Engineer: The target is [ribosomal protein bS18]-alanine N-acetyltransferase from Peptoniphilus: MKKITRIANKKDVDAIYEIEVENFEFPWSKNSIENAIVKDDLQDIIITEVDRKIVGYISYMIVFDEIHIANVAVKSEFRGQKISLDLFDFLTKMADEKKLKITLEVEEKNKIAFNLYRKYNFKILGKRNDYYGIDRDAYIMWRE

The starting minibinder has 64 residues: GYRRYSNEEARDILERLKARAEEDPRFALKMARSILFPLEETGADEEVIQEYRDFIAELEERLQ

Predicted complex (target, then binder):
Amino acid sequence: MKKITRIANKKDVDAIYEIEVENFEFPWSKNSIENAIVKDDLQDIIITEVDRKIVGYISYMIVFDEIHIANVAVKSEFRGQKISLDLFDFLTKMADEKKLKITLEVEEKNKIAFNLYRKYNFKILGKRNDYYGIDRDAYIMWRE
Amino acid sequence: GYRRYSNEEARDILERLKARAEEDPRFALKMARSILFPLEETGADEEVIQEYRDFIAELEERLQ
């Protein structure tokens, strides 16, 4: 089993879209994914391949010296195979090399995601009440 | 913590998000919310904060 994590390119658009459709009620269009990869200099997408199949990604926007994570998604059949660790290893290494900070929002009740982010030295900077709906609060997390 | 954005910097990002919202309003909403938090925490001008809040409210209404 060969895993590769890298910056997405134009050929990855269809595969990213398939993951979007699986994970989100309102997925990005293929055109929007392509524009994020090719045209928008503030956006990028990191993907992980397993045996040449794209199985997960992080999408984000860079604002000055801050990475603002938009989405993290893994194909359902690859969950439990530590794909998010491969994604975050790449992201945090890149951030450290470029001296970028990282920020994200995570639902308070999402203990699995919260524990992952703590492993990568994210800390809580704040909390937004009802961010995802009534009684669905978000932590705002930050990594130096 | 967060770097404080100038009014010009915050407005430039907002204009890019408004353009993005034409094709991808949910991404634009998520990013606008993500930027609003540091604006509030670093004490940006209330006029700029309100511009972000207005944009967010418009997108929330469109997407409900």
């Amino acid at each position: 089993m060969k895993k590769i994590t890298r910056i997405a390119n134009k050929k990855d658009v269809d595969a990213i879209y398939e993951i979007e459709v699986e994970n989100f009620e309102f997925p990005w269009s293929k055109n929007s994914i392509e524009n994020a990869i090719v045209k928008d200099d503030l956006q990028d997408i990191i993907i992980t391949e397993v045996d040449r199949k794209i199985v997960g990604y992080i999408s984000y926007m860079i604002v000055f010296d801050e990475i603002h994570i938009a989405n993290v998604a893994v194909k359902s059949e690859f969950r439990g195979q530590k794909i998010s660790l491969d994604l975050f290893d790449f992201l945090t290494k890149m951030a450290d090399e470029k001296k970028l900070k990282i920020t994200l929002e995570v639902e308070e009740k999402n203990k699995i995601a919260f524990n992952l982010y703590r492993k990568y030295n994210f800390k809580i900077l704040g909390k937004r009440n009802d961010y995802y709906g009534i009684d669905r609060d978000a932590y705002i997390m930050w990594r130096e | 913590g967060y770097r404080r954005y100038s009014n010009e910097e915050a407005r430039d990002i907002l204009e890019r998000l408004k353009a993005r919202a034409e094709e991808d309003p949910r991404f634009a909403l998520k990013m606008a919310r993500s930027i609003l938090f540091p604006l509030e925490e670093t004490g940006a001008d209330e006029e700029v904060i309100q511009e972000y809040r207005d944009f967010i409210a418009e997108l929330e209404e469109r997407l409900q």

Where does it sit?

Analyst: Its opening loop and two helices cover target strands bearing Met61, Val63, His68 and Glu105, and reach loops around Trp28, Asp41 and Phe64. All complexes here are modeled, so the binding outcomes are predictions, not measurements.

Engineer: What happens with the binder mutations p.Ile13Val, p.Arg16Pro, p.Glu23Gln and p.Arg33Ala?

Analyst: The original residues touch, respectively, the target's Val63, Asp40 through Leu42, Asn31 and Tyr131. This variant is predicted to bind far worse. Arg16's salt bridges disappear, and proline may distort the first helix, though its effect isn't isolated.

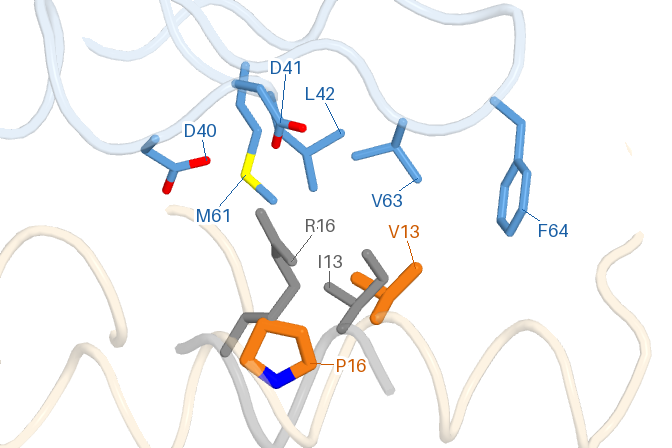
Binder p.Ile13Val and p.Arg16Pro near target Asp40, Asp41 and Val63, with old side chains gray, new ones orange and target residues blue. In every panel, a dashed line is a polar contact in that particular model; only those that persist from model to model count as bonds in the text.

Engineer: And p.Tyr5Trp, p.Ile13Trp and p.Asp24His?

Analyst: Binder Tyr5 and Asp24, both in loops, hydrogen-bond to target Glu66 and Trp28, while Ile13 meets target Val63. The predicted effect is neutral. Trp13 covers more surface, but those bonds and binder Arg16's salt bridges go, perhaps canceling the gain.

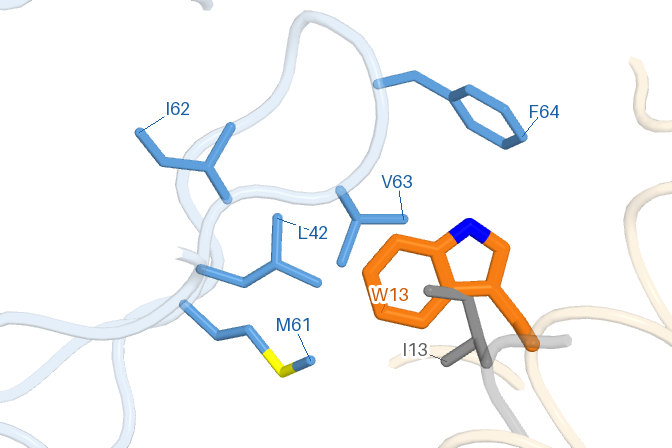
Binder p.Ile13Trp beside target Leu42, Met61, Val63 and Phe64.

Engineer: What about p.Tyr5Arg, p.Ile35Phe and p.Glu40Gln?

Analyst: Tyr5 bonds to target Glu66; in the second helix, Ile35 rests against target Val63 and His68, and Glu40 pairs with target Arg128. Predicted binding is about the same. Arg5 gains a salt bridge to Glu66 while Gln40 keeps only a hydrogen bond, possibly an even trade.

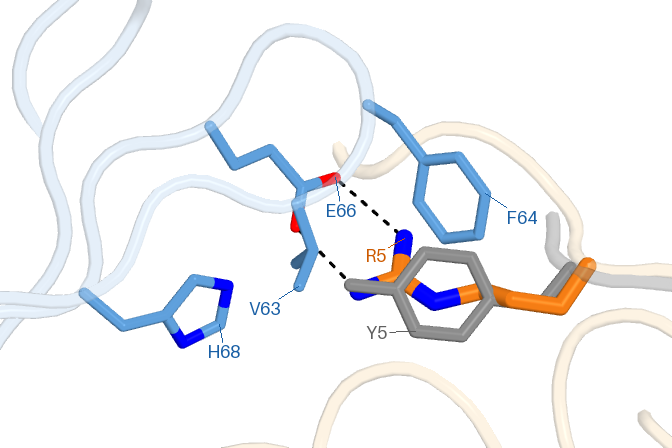
Binder p.Tyr5Arg with target Phe64 and Glu66.

Engineer: What does p.Lys30Arg do?

Analyst: Lys30, in the second helix, touches target Ala70 and forms a salt bridge with target Glu105. The variant underperforms in silico. Arginine exchanges that bridge for a bond to Ala70's backbone; its broader tip may fit less comfortably.

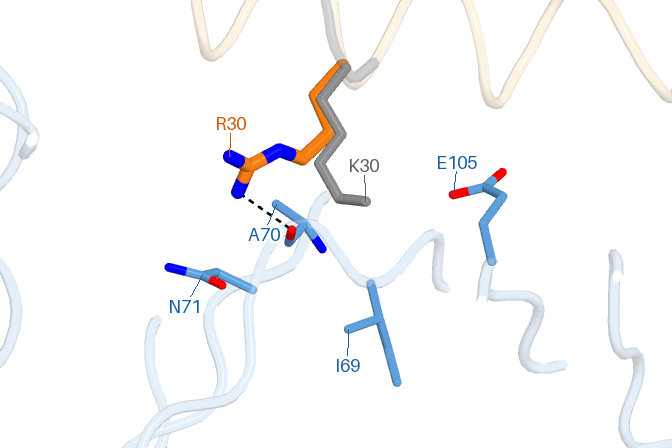
Binder p.Lys30Arg near target Ala70, Asn71 and Glu105.

Engineer: How about p.Arg20Lys, p.Asp24Asn, p.Arg26Tyr and p.Phe37Tyr?

Analyst: On the target, the first three contact Gln43, Trp28 and Phe26, and the fourth lies against Arg128 and Ile140. The variant performs comparably in silico. Lys20 adds a salt bridge to target Asp40 and Tyr37 bonds to target Leu125's backbone, but Tyr26 loses steady contact, which may offset them.

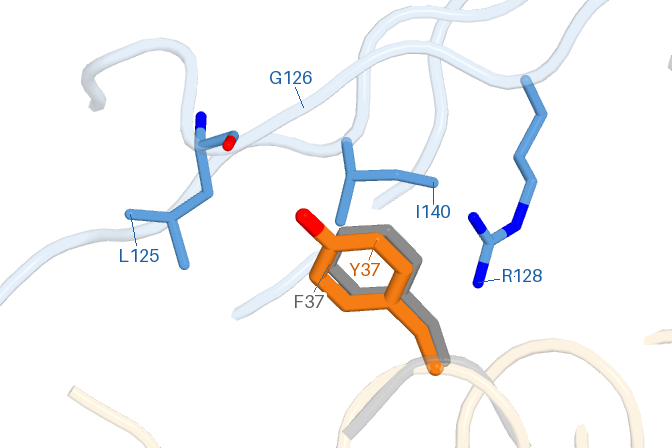
Binder p.Phe37Tyr with target Leu125, Arg128 and Ile140.

Engineer: And p.Arg3Gly, p.Asp24Ala, p.Met31Ile and p.Phe37Trp?

Analyst: Their target partners include Phe64 for Arg3, Trp28 for Asp24, Met61 and Ala70 for Met31, and Ile140 for Phe37. The predicted effect is negative. Ile31 and Trp37 add packing, but Gly3 keeps only a backbone bond and Ala24 hardly reaches the target. Those losses may dominate.

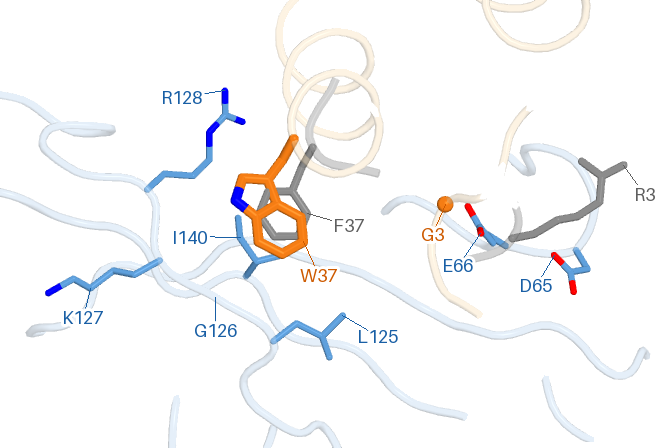
Binder p.Phe37Trp and p.Arg3Gly with target Glu66, Leu125, Arg128 and Ile140.

Engineer: What about p.Gly1Glu, p.Glu23Leu and p.Ser34Val?

Analyst: Gly1 only grazes the target, Glu23 hydrogen-bonds to target Asn31, and Ser34, in the second helix, to target His68 and Glu105. The variant underperforms badly in silico. Valine lacks the hydroxyl for those bonds, a plausible cause, although the Asn31 bond also goes and binder Tyr2 shifts.

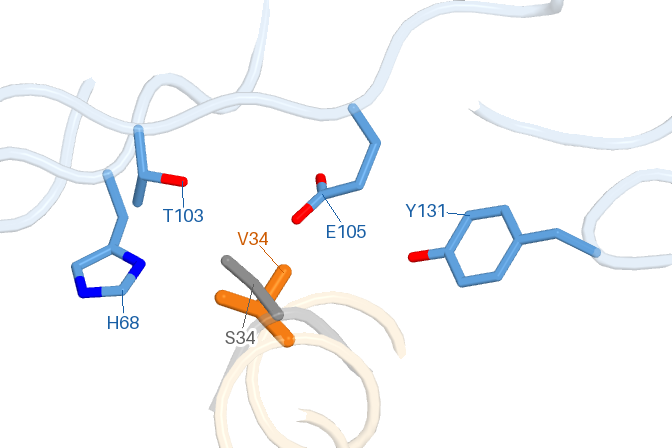
Binder p.Ser34Val beside target His68 and Glu105.

Engineer: What does p.Arg20Tyr do?

Analyst: Arg20, in the first helix, hydrogen-bonds to target Gln43. The variant is predicted to bind better and replaces the start as the best design so far. Tyrosine keeps that bond, adds one to target Asp40 and lies against target Met61. Engaging this mixed polar and nonpolar patch more fully probably helps.

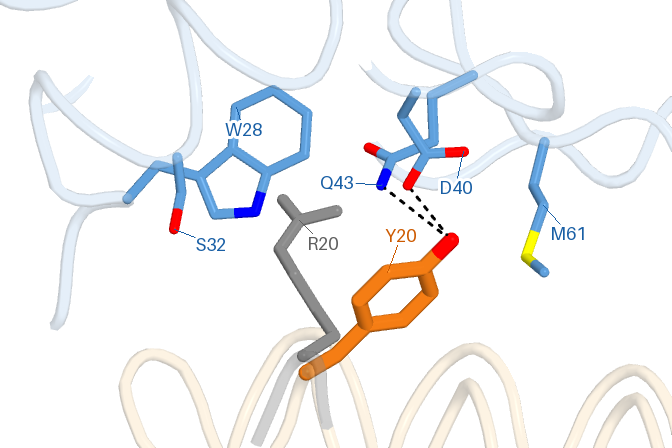
Binder p.Arg20Tyr with target Asp40, Gln43 and Met61.

Engineer: From there, what about p.Tyr2Asn, p.Leu17Tyr and p.Tyr20Leu?

Analyst: Tyr2 sits against target Thr103, Leu125 and Trp142, Leu17 meets target Met61, and Tyr20 makes the bonds just described. The predicted effect is strongly negative. Tyr17 still touches Met61, but Asn2 and Leu20 largely disengage, suggesting that two anchors are lost together.

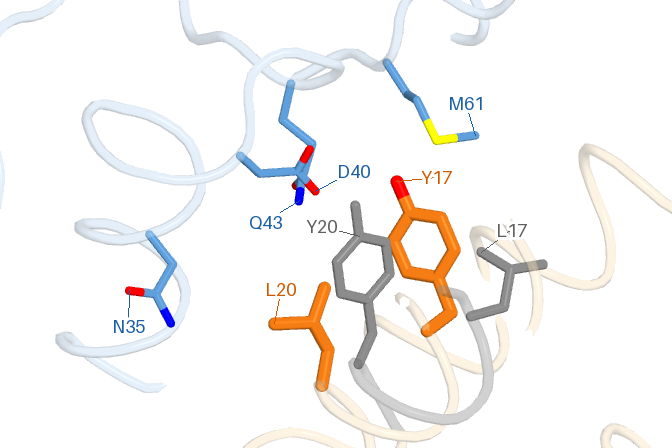
Binder p.Tyr20Leu and p.Leu17Tyr near target Asp40, Gln43 and Met61.

Engineer: And p.Asp24Asn alone?

Analyst: Asp24, between the helices, now touches target Trp28 and bonds to target Ser29 and Ser32. Predicted binding is essentially unchanged. Asparagine bonds to Trp28 instead, apparently a comparable arrangement.

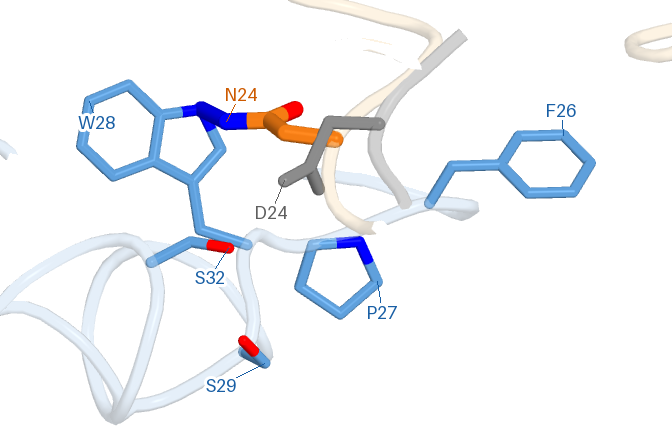
Binder p.Asp24Asn beside target Trp28, Ser29 and Ser32.

Engineer: How about p.Tyr2Leu, p.Arg26Tyr and p.Ser34Ile?

Analyst: Tyr2 bonds to target Thr103, Arg26 touches target Phe26, and Ser34 bonds to target His68 and Glu105. This variant is predicted to bind far worse. Each position retains some packing, but those hydrogen bonds vanish. Nonpolar replacements at 2 and 34 are the likely problem, though neither is isolated.

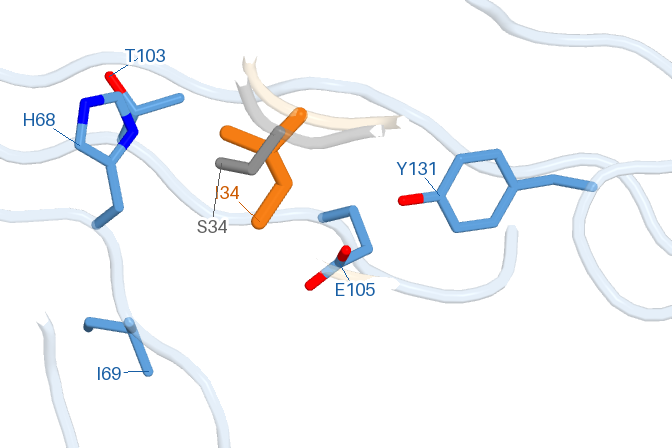
Binder p.Ser34Ile with target His68, Thr103 and Glu105.

Engineer: What about p.Leu17Tyr alone?

Analyst: Leu17, in the first helix, leans on target Met61. The variant underperforms in silico. Tyrosine scarcely contacts the target, binder Ile13 leaves target Val63, and binder Arg16 loses its salt bridges. The larger ring may nudge the helix out of place.

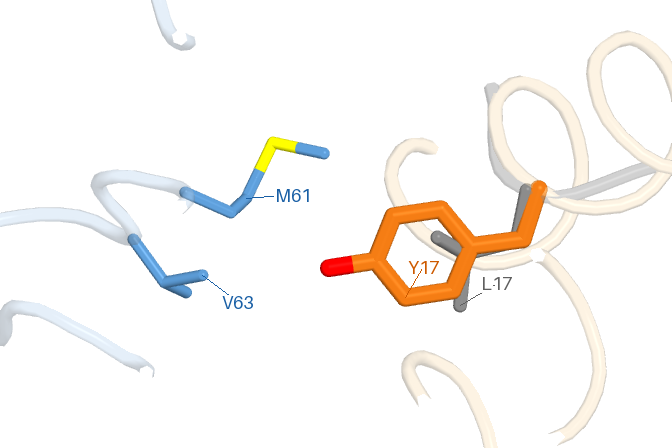
Binder p.Leu17Tyr near target Met61 and Val63.

Engineer: And p.Glu23Asp, p.Asp24Asn and p.Ile35Met?

Analyst: Glu23 bonds to target Ser29 and Asn31, Asp24 to target Ser29 and Ser32, and Ile35 touches target Val63 and His68. The variant outperforms the Tyr20 design in silico and becomes the best design so far. Asp23 makes little contact, Asn24 and Met35 only pack, and binder Phe27 gains target Met61. These contacts don't readily explain the improvement. Since p.Asp24Asn alone is neutral, the other mutations or the combination probably matter.

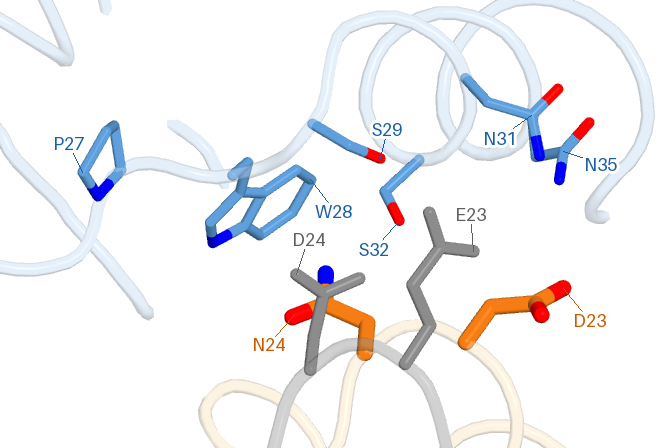
Binder p.Asp24Asn and p.Glu23Asp with target Trp28, Ser29, Asn31 and Ser32.

Engineer: What does p.Gly1Asn do?

Analyst: Gly1 now bonds to target Glu144 through its backbone. The predicted effect is neutral. Asparagine keeps that bond, presumably because it needs no particular side chain.

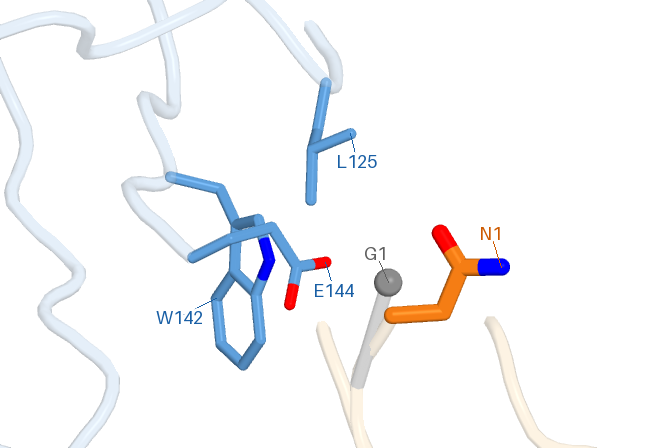
Binder p.Gly1Asn near target Trp142 and Glu144.

Engineer: How about p.Tyr5Leu, p.Tyr20Lys, p.Lys30Glu and p.Ala32Ser?

Analyst: The target partners are Phe64 and Glu66 for Tyr5; Asp40, Gln43 and Met61 for Tyr20; and Ala70 and Glu105 for Lys30. Ala32 has no consistent partner. The predicted effect is positive, making this the best design so far. Leu5 retains Phe64, Lys20 pairs with target Asp41 and bonds to Gln43, Glu30 bonds to target Asn71, and Ser32 stays unengaged. The new polar contacts may help, but no single mutation can be credited. The Glu105 salt bridge appears dispensable here.

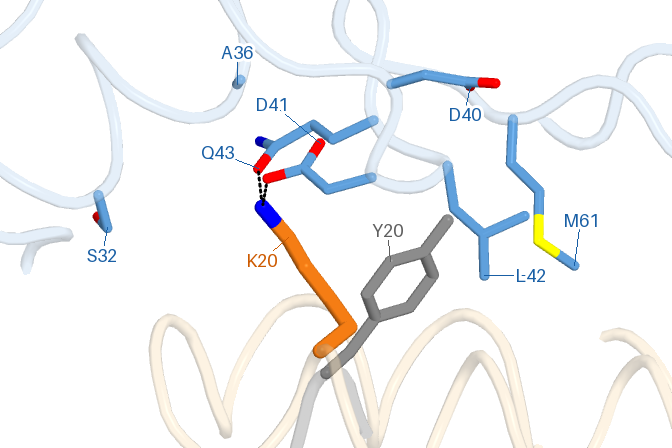
Binder p.Tyr20Lys with target Asp40, Asp41 and Gln43.

Engineer: And p.Arg3Pro, p.Glu9Leu and p.Met31Arg?

Analyst: Arg3 and Glu9 touch target Phe64, Arg3's backbone bonds to target Glu66, and Met31 nestles against target Met61, His68 and Ala70. The variant underperforms severely in silico. It has no reliable modeled placement, so its contacts are unknown. Proline might disrupt the backbone bond, and arginine might bury a charge.

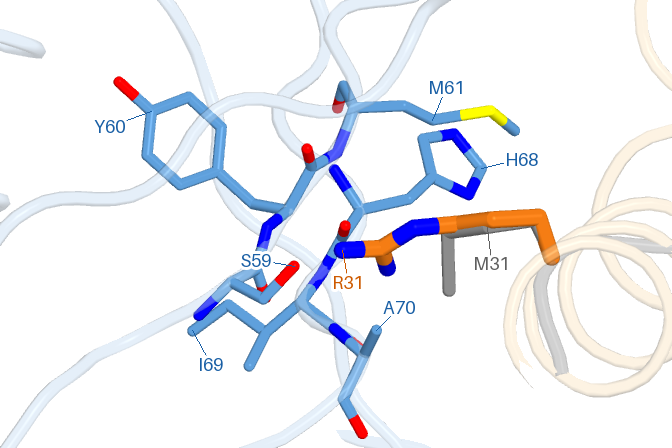
Binder p.Met31Arg, laid onto the earlier design's pose, near target Met61, His68 and Ala70.

Engineer: Which design is best overall?

Analyst: The one carrying p.Tyr5Leu, p.Arg20Lys, p.Glu23Asp, p.Asp24Asn, p.Lys30Glu, p.Ala32Ser and p.Ile35Met. It is predicted to bind far better than the start, with a confidently modeled interface: GYRRLSNEEARDILERLKAKAEDNPRFALEMSRSMLFPLEETGADEEVIQEYRDFIAELEERLQ

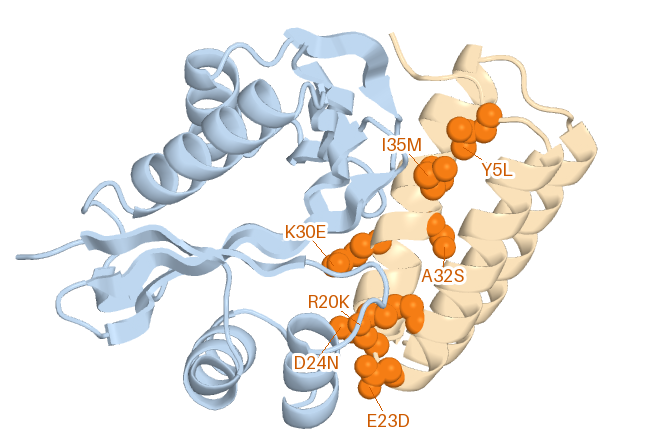
The final complex, with the target pale blue, the binder pale orange and side chains that differ from the start as orange spheres.

Engineer: What does this target want from a binder?

Analyst: The predictions favor a nonpolar center, with binder Ile13, Phe27, Met31 and Met35 covering target Met61, Val63 and Ala70. Aromatics at binder 2 and 37 cover the surface around target Leu125, and a small hydroxyl side chain at 34 bonds to target His68 and Glu105. Binder 20 suits a long side chain with a polar tip reaching target Asp40 through Gln43, and 24 accepts aspartate or asparagine. Positions 5 and 35 seem more tolerant.

They disfavor tyrosine at binder 17 and arginine at 30. Less certainly, because the mutations come in groups, they argue against proline at 3 or 16, arginine at 31, leucine at 20, valine or isoleucine at 34, and losing the binder's Tyr2.